# Interface chemistry of an antibody Fv modelled against a nitrite reductase subunit

The target is the small subunit of nitrite reductase (NAD(P)H) from Marinomonas, or possibly one domain of it: MTTRWTVLCEQADLIEGAGIAAMLDGQQLALFYVPESEQKVFAISNWDPIGKANVLSRGLLANLKDQWSVASPLYKQHYELLSGQCLEEEGVQIPTWSVKLETGKVLVACE

The starting design is an antibody Fv: VH: EVKLVESGGGLVKPGGSLKLSCAASGFTFSEYAMSWIRQTPEKRLEWVATINFISGSAYYPDSVKGRFTISKDNARNTLYLQMSSLRSGDTALYYCTRGRSLPYGFDVWGQGTTVTVSS VL: DVLMTQTPLSLPVSLGDQASISCRSSQSLQVSNGISLLEWYLQKPGQSPKLLIYKASNRASGVPDRFSGSGSGTDFTLKISRVEAEDLGVYYCFQVKQPPRTFGSGTKLEIK

All structures and binding outcomes below come from computation, and none from measurement. Numbering is sequential along each chain. Binder residues are marked VH or VL, and unmarked residues belong to the target.

The site consists mostly of loops and is rich in acidic side chains. In the starting design, VH meets Lys65, Gln67, Glu80 and the stretch from Gln85 to Glu90. VL reaches Leu82, Ser83 and residues from Glu90 to Ser98. Each variant is built on the best design so far, and its substitutions are kept only if the prediction improves.

## Around Glu80 and Lys65

With VH L102F/VL K55R, the binder is predicted to grip the target more tightly than the starting design, and both substitutions are kept. In CDR-H3, VH Phe102 gives up a backbone hydrogen bond to Gln67 but lies against Gln67, Glu80 and Leu87. In CDR-L2, VL Lys55 only grazes Leu82, whereas arginine forms a salt bridge with Glu80. Either the broader ring or the new charge pair could account for the gain.

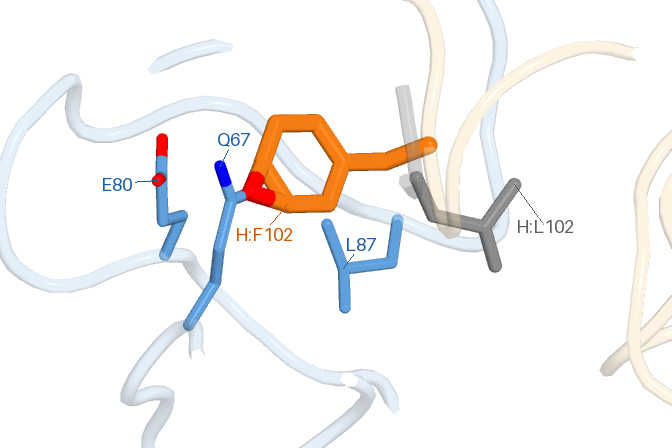
VH L102F beside Gln67, Glu80 and Leu87, with the old side chain gray, the new one orange and target residues blue. These views use one predicted model apiece and draw its polar contacts as dashes; a bond that most other predictions lack is treated as absent in the text.

Computationally, VH D107A/VL R55K binds far less favorably than the best design so far. No reliable pose emerges. The reversion removes the arginine that pairs with Glu80, while VH Asp107 has no steady target contact to lose. Since the starting design accommodates lysine, the aspartate may also matter, perhaps by supporting CDR-H3.

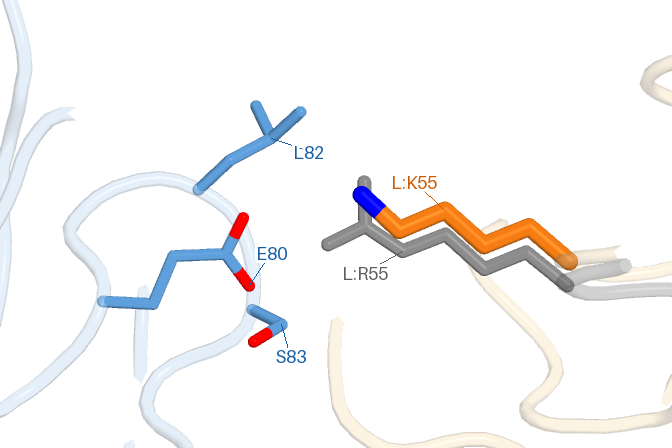
VL R55K with Glu80, Leu82 and Ser83.

Taken as a pair, VH E31D/F102D appears neutral for predicted binding and is not kept. The shorter VH Asp31 in CDR-H1 loses the salt bridge to Lys65, and VH Asp102 replaces the ring's contacts with a negative charge near Glu80. Both changes look unfavorable, so the contacts do not explain the tolerance, but neither original side chain seems indispensable.

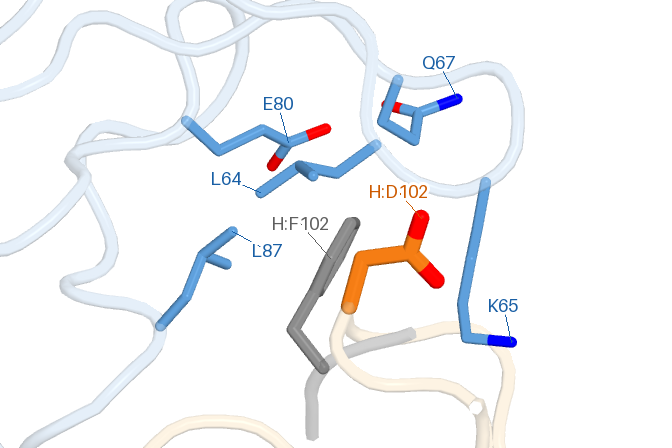
VH F102D with Leu64, Lys65, Gln67, Glu80 and Leu87.

For VH E31Y/VL R55Y, predicted affinity is diminished relative to the best design so far. VH Tyr31 scarcely reaches Lys65, and VL Tyr55 hydrogen bonds to Glu80 and Ser83 without offering a charge. Both salt bridges disappear, as does the packing of VH Phe102. New hydrogen bonds from VH to Gln67 and the backbone of Glu88 and Glu90 apparently fail to compensate.

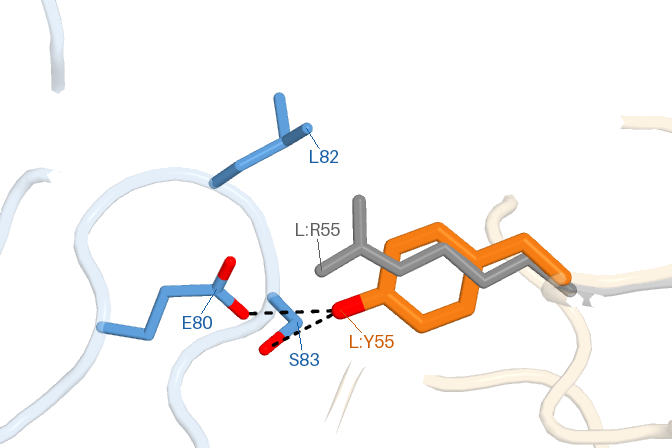
VL R55Y with Glu80, Leu82 and Ser83.

Once VH I54V/VL R55K is made, the binder is expected to hold the target far more loosely. Its placement becomes uncertain. In CDR-H2, VH Ile54 rests on Leu87 and Glu88, and valine offers less nonpolar surface there. The arginine facing Glu80 is again removed, so the two effects cannot be separated.

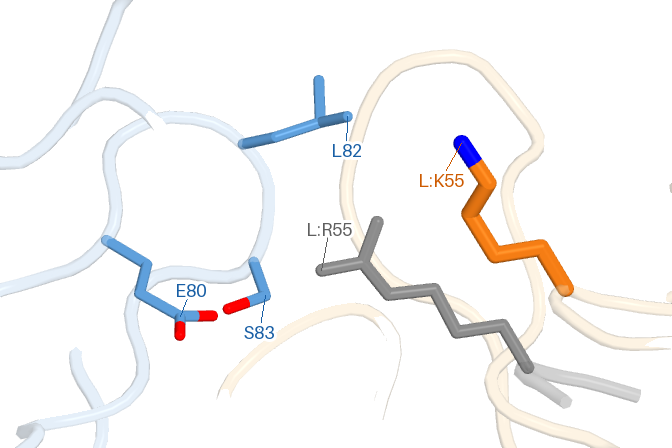
VL R55K shown against Glu80, Leu82 and Ser83.

## The Leu87 to Glu90 loop and CDR-L1

In the computation, VH Y32K/Y59F compares very unfavorably with the best design so far. The model cannot settle on a pose. VH Tyr32 lies against Lys65, where a lysine would bring like charges together. VH Tyr59 in CDR-H2 covers Glu90 and hydrogen bonds to the Glu88 backbone, a bond that the phenylalanine side chain cannot make.

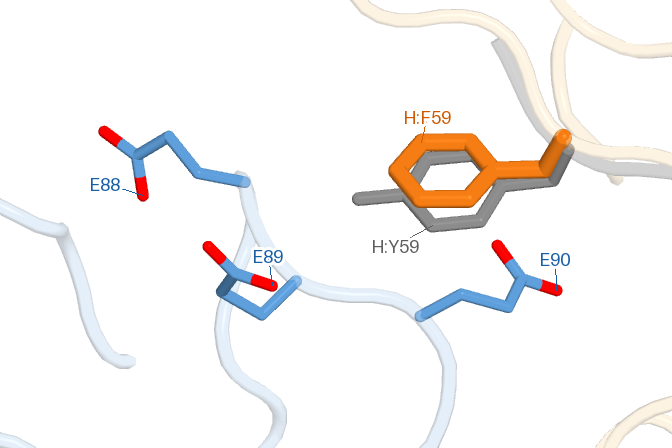
VH Y59F with Glu88, Glu89 and Glu90, the variant laid onto the earlier design's pose.

Together, VL N33Q/R101S appears to favor binding in the model, and this variant becomes the best design so far. In CDR-L1, VL Asn33 by now hydrogen bonds to Glu111, while the longer glutamine bonds to Ser98. VL Ser101 in CDR-L3 abandons a salt bridge with Glu90, but VH Arg100 takes it over and VH Ser101 adds a hydrogen bond. Glu90 thus changes partners, which may help offset the loss of the bridge between VH Glu31 and Lys65.

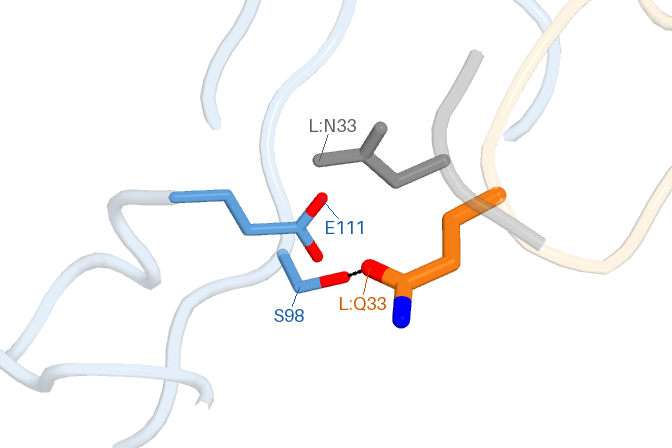
VL N33Q with Ser98 and Glu111.

Predicted affinity falls steeply with VH I54V/VL Q33S. The complex has no dependable geometry. Serine may be too short to keep the hydrogen bond from VL Gln33 to Ser98. VH Val54 again accompanies a large loss, which casts suspicion on trimming the side chain over Leu87 without isolating it as the cause.

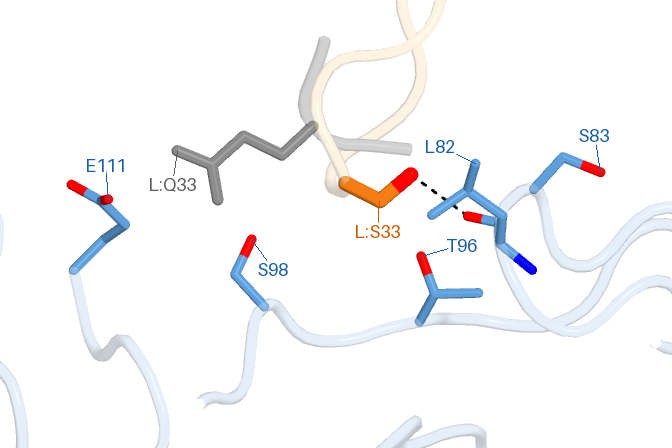
VL Q33S with Leu82, Ser83, Thr96, Ser98 and Glu111.

With VH N52D/S101P in place, the predicted grip is far looser than that of the best design so far. No trustworthy pose is found. VH Asn52 in CDR-H2 hydrogen bonds to the Leu87 backbone and touches Glu88, so aspartate would remove a donor and put negative charge beside an acid. Proline removes the hydroxyl with which VH Ser101 bonds to Glu90 and may also constrain CDR-H3.

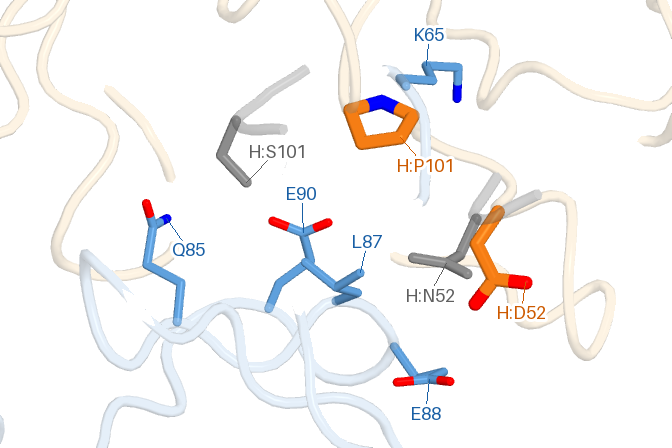
VH N52D/S101P with Lys65, Gln85, Leu87, Glu88 and Glu90, the variant laid onto the earlier design's pose.

Computationally, VH R100Y/VL S32G binds more favorably, and it becomes the best design so far. VH Tyr100 only brushes Lys65, and Glu90 loses its bonds to VH Arg100 and VH Ser101. Instead, VH Tyr104 lies against Glu90 and hydrogen bonds to it. VL Ser32 rests on Thr96, whereas glycine makes a backbone-to-backbone hydrogen bond with Ser83, plausibly because it lets CDR-L1 approach closely.

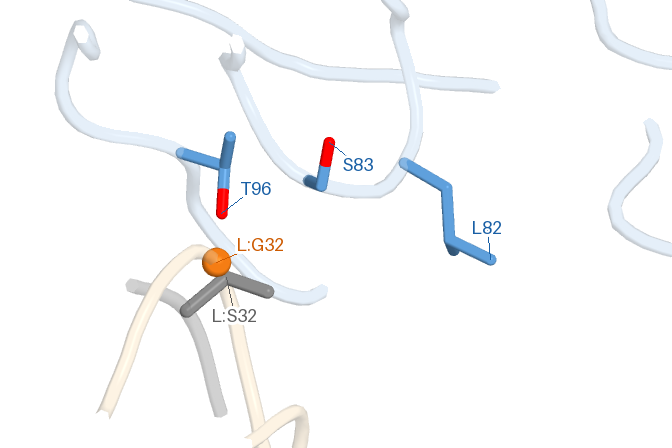
VL S32G with Leu82, Ser83 and Thr96.

Taken as a pair, VH N52L/P103S appears to disfavor predicted binding strongly. VH Leu52 touches Glu88 and Glu89 but loses the hydrogen bond to the Leu87 backbone. VH Pro103 has little target contact and serine has no steady one, although the exchange may loosen CDR-H3. Consistent with this, VH Tyr104 moves its hydrogen bond from Glu90 to Glu80, and VH Phe102 leaves Leu87.

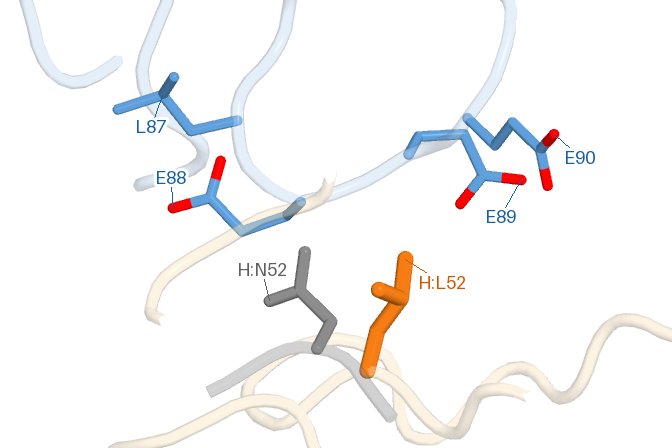
VH N52L with Leu87, Glu88, Glu89 and Glu90.

For VH Y32A/G99Y, predicted affinity is greatly diminished. Alanine loses the contact of VH Tyr32 with Lys65. In CDR-H3, VH Gly99 lies just within reach of Lys65, but tyrosine settles against Glu89 and Glu90 in a shifted pose. VH Asn52 and VH Ile54 both leave Leu87, suggesting that added bulk, the missing ring or both displace the binder.

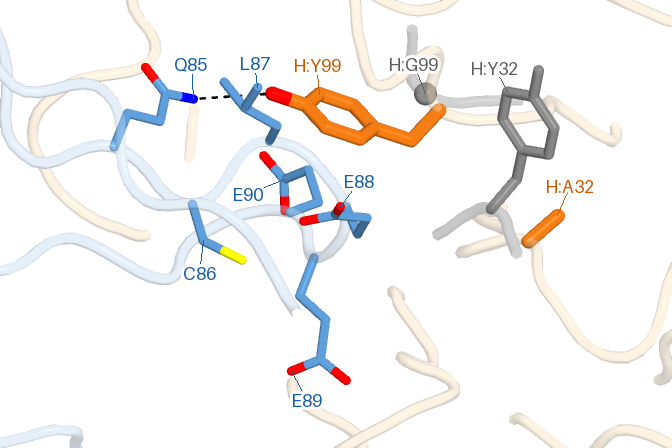
VH Y32A/G99Y with the residues from Gln85 to Glu90, the old binder laid onto the new pose.

## The flanks of the site and CDR-H2

Once VH Y59S/VL G32L is made, the binder is expected to grip far more loosely than the best design so far. VH Ser59 loses the bond to the Glu88 backbone and hardly reaches Glu90. VL Leu32 contacts Thr96 and Trp97 at the expense of the backbone bond with Ser83. VH Tyr104 also loses its packing against Glu90, and VL Arg55 its hydrogen bond to Gln85, so the disturbance spreads across both chains.

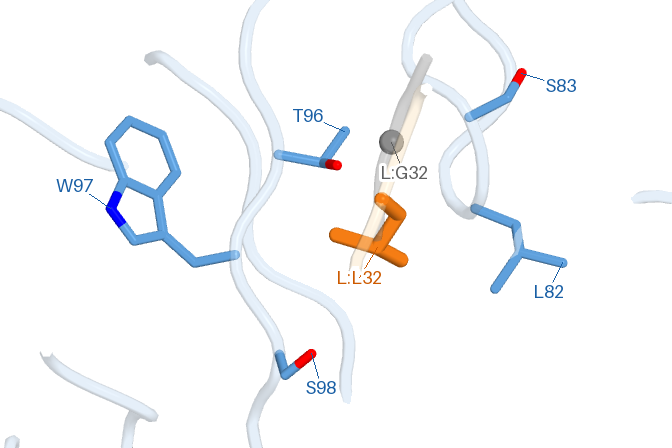
VL G32L with Leu82, Ser83, Thr96, Trp97 and Ser98.

The computed binding of VH E31I/S55N is far less favorable. VH Ile31 keeps the backbone hydrogen bond that the glutamate now makes to Lys65 and adds packing there. VH Asn55 touches Glu88 just as the serine does. These contacts do not explain so large a loss.

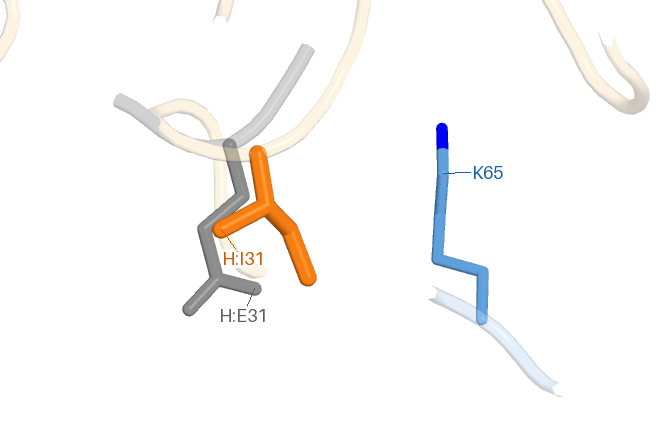
VH E31I beside Lys65.

In combination, VH G99D/VL G32Y appears to disfavor binding heavily in the model. The binder cannot be placed with confidence. Both substitutions put side chains where there were none, an acid near Lys65 and a large ring at the backbone contact with Ser83. As with the earlier replacements of these glycines, crowding or altered loop conformation is a plausible cause.

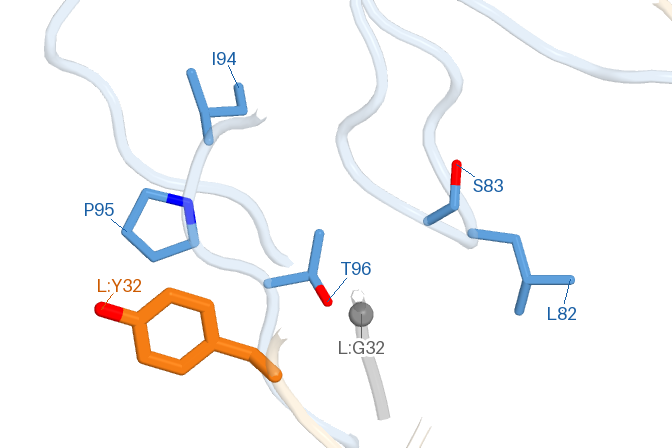
VL G32Y with Leu82, Ser83, Ile94, Pro95 and Thr96.

Predicted affinity for VL V31I/R55Y is far below that of the best design so far. VL Val31 touches Ser83 and Gln93, whereas isoleucine leaves Ser83 and reaches Pro95 and Thr96, and VL Gly32 loses its backbone bond. VL Tyr55 again hydrogen bonds to Glu80 and Ser83, giving up arginine's salt bridge and its bond to Gln85. Neutral hydrogen bonds seem a poor replacement for that charge pair, though the CDR-L1 change may contribute.

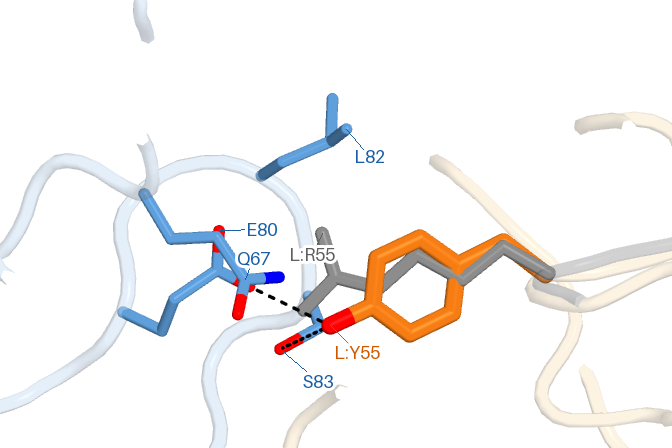
VL R55Y with Gln67, Glu80, Leu82 and Ser83, the old binder laid onto the new pose.

With VH N52Y/I54L, the binder is predicted to hold the target more loosely. VH Tyr52 lies against Leu87 but no longer bonds to its backbone, while VH Leu54 retains Leu87 and Glu88 and adds His78. VH Tyr100 takes over Glu90 from VH Tyr104. The extra packing apparently does not repay the lost backbone bond and this rearrangement.

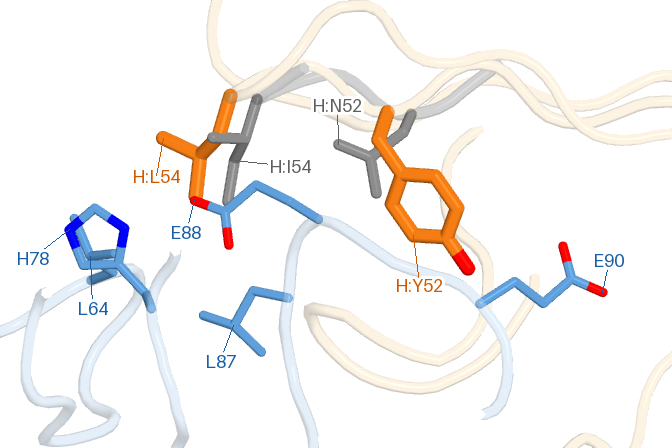
VH N52Y/I54L with Leu64, His78, Leu87, Glu88 and Glu90.

## What the target wants from a binder

The best design overall carries VH R100Y/L102F and VL S32G/N33Q/K55R/R101S. It is predicted to bind far better than the starting design, and its modelled interface is moderately confident.

Its sequence is: VH: EVKLVESGGGLVKPGGSLKLSCAASGFTFSEYAMSWIRQTPEKRLEWVATINFISGSAYYPDSVKGRFTISKDNARNTLYLQMSSLRSGDTALYYCTRGYSFPYGFDVWGQGTTVTVSS VL: DVLMTQTPLSLPVSLGDQASISCRSSQSLQVGQGISLLEWYLQKPGQSPKLLIYRASNRASGVPDRFSGSGSGTDFTLKISRVEAEDLGVYYCFQVKQPPSTFGSGTKLEIK

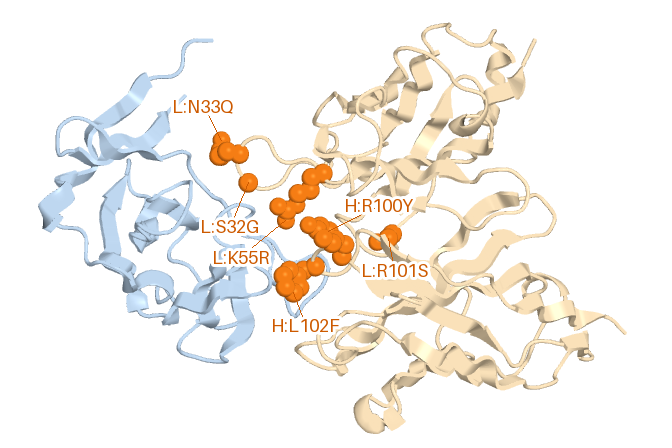
The final complex, with the target pale blue, the binder pale orange and side chains that differ from the start as orange spheres.

Because substitutions come in pairs, preferences at single positions remain inferences. Along Leu87 to Glu90, the predictions favor a compact amide at VH Asn52 for the Leu87 backbone and a full-sized aliphatic side chain at VH Ile54. They also favor tyrosines at VH 59 and VH 104, which combine rings against Glu90 with hydrogen bonding. Glu90 does not appear to need a salt bridge.

Glu80, by contrast, seems best met by VL Arg55, which also reaches Gln85. CDR-L1 is favored with VL Val31 beside Ser83, VL Gly32 against the Ser83 backbone, and the longer amide of VL Gln33 along Thr96 to Ser98. Near Lys65, the predictions favor the ring of VH Tyr32 and the absence of a side chain at VH Gly99. VH Phe102 covers Leu87 but appears more replaceable.

The predictions argue against filling either glycine position, shortening VH Ile54, removing the VH tyrosines at 32 and 59, or replacing VL Arg55 with lysine or tyrosine. Variants that trade the backbone hydrogen bonds at Leu87 or Ser83 for added bulk consistently fare worse in the model.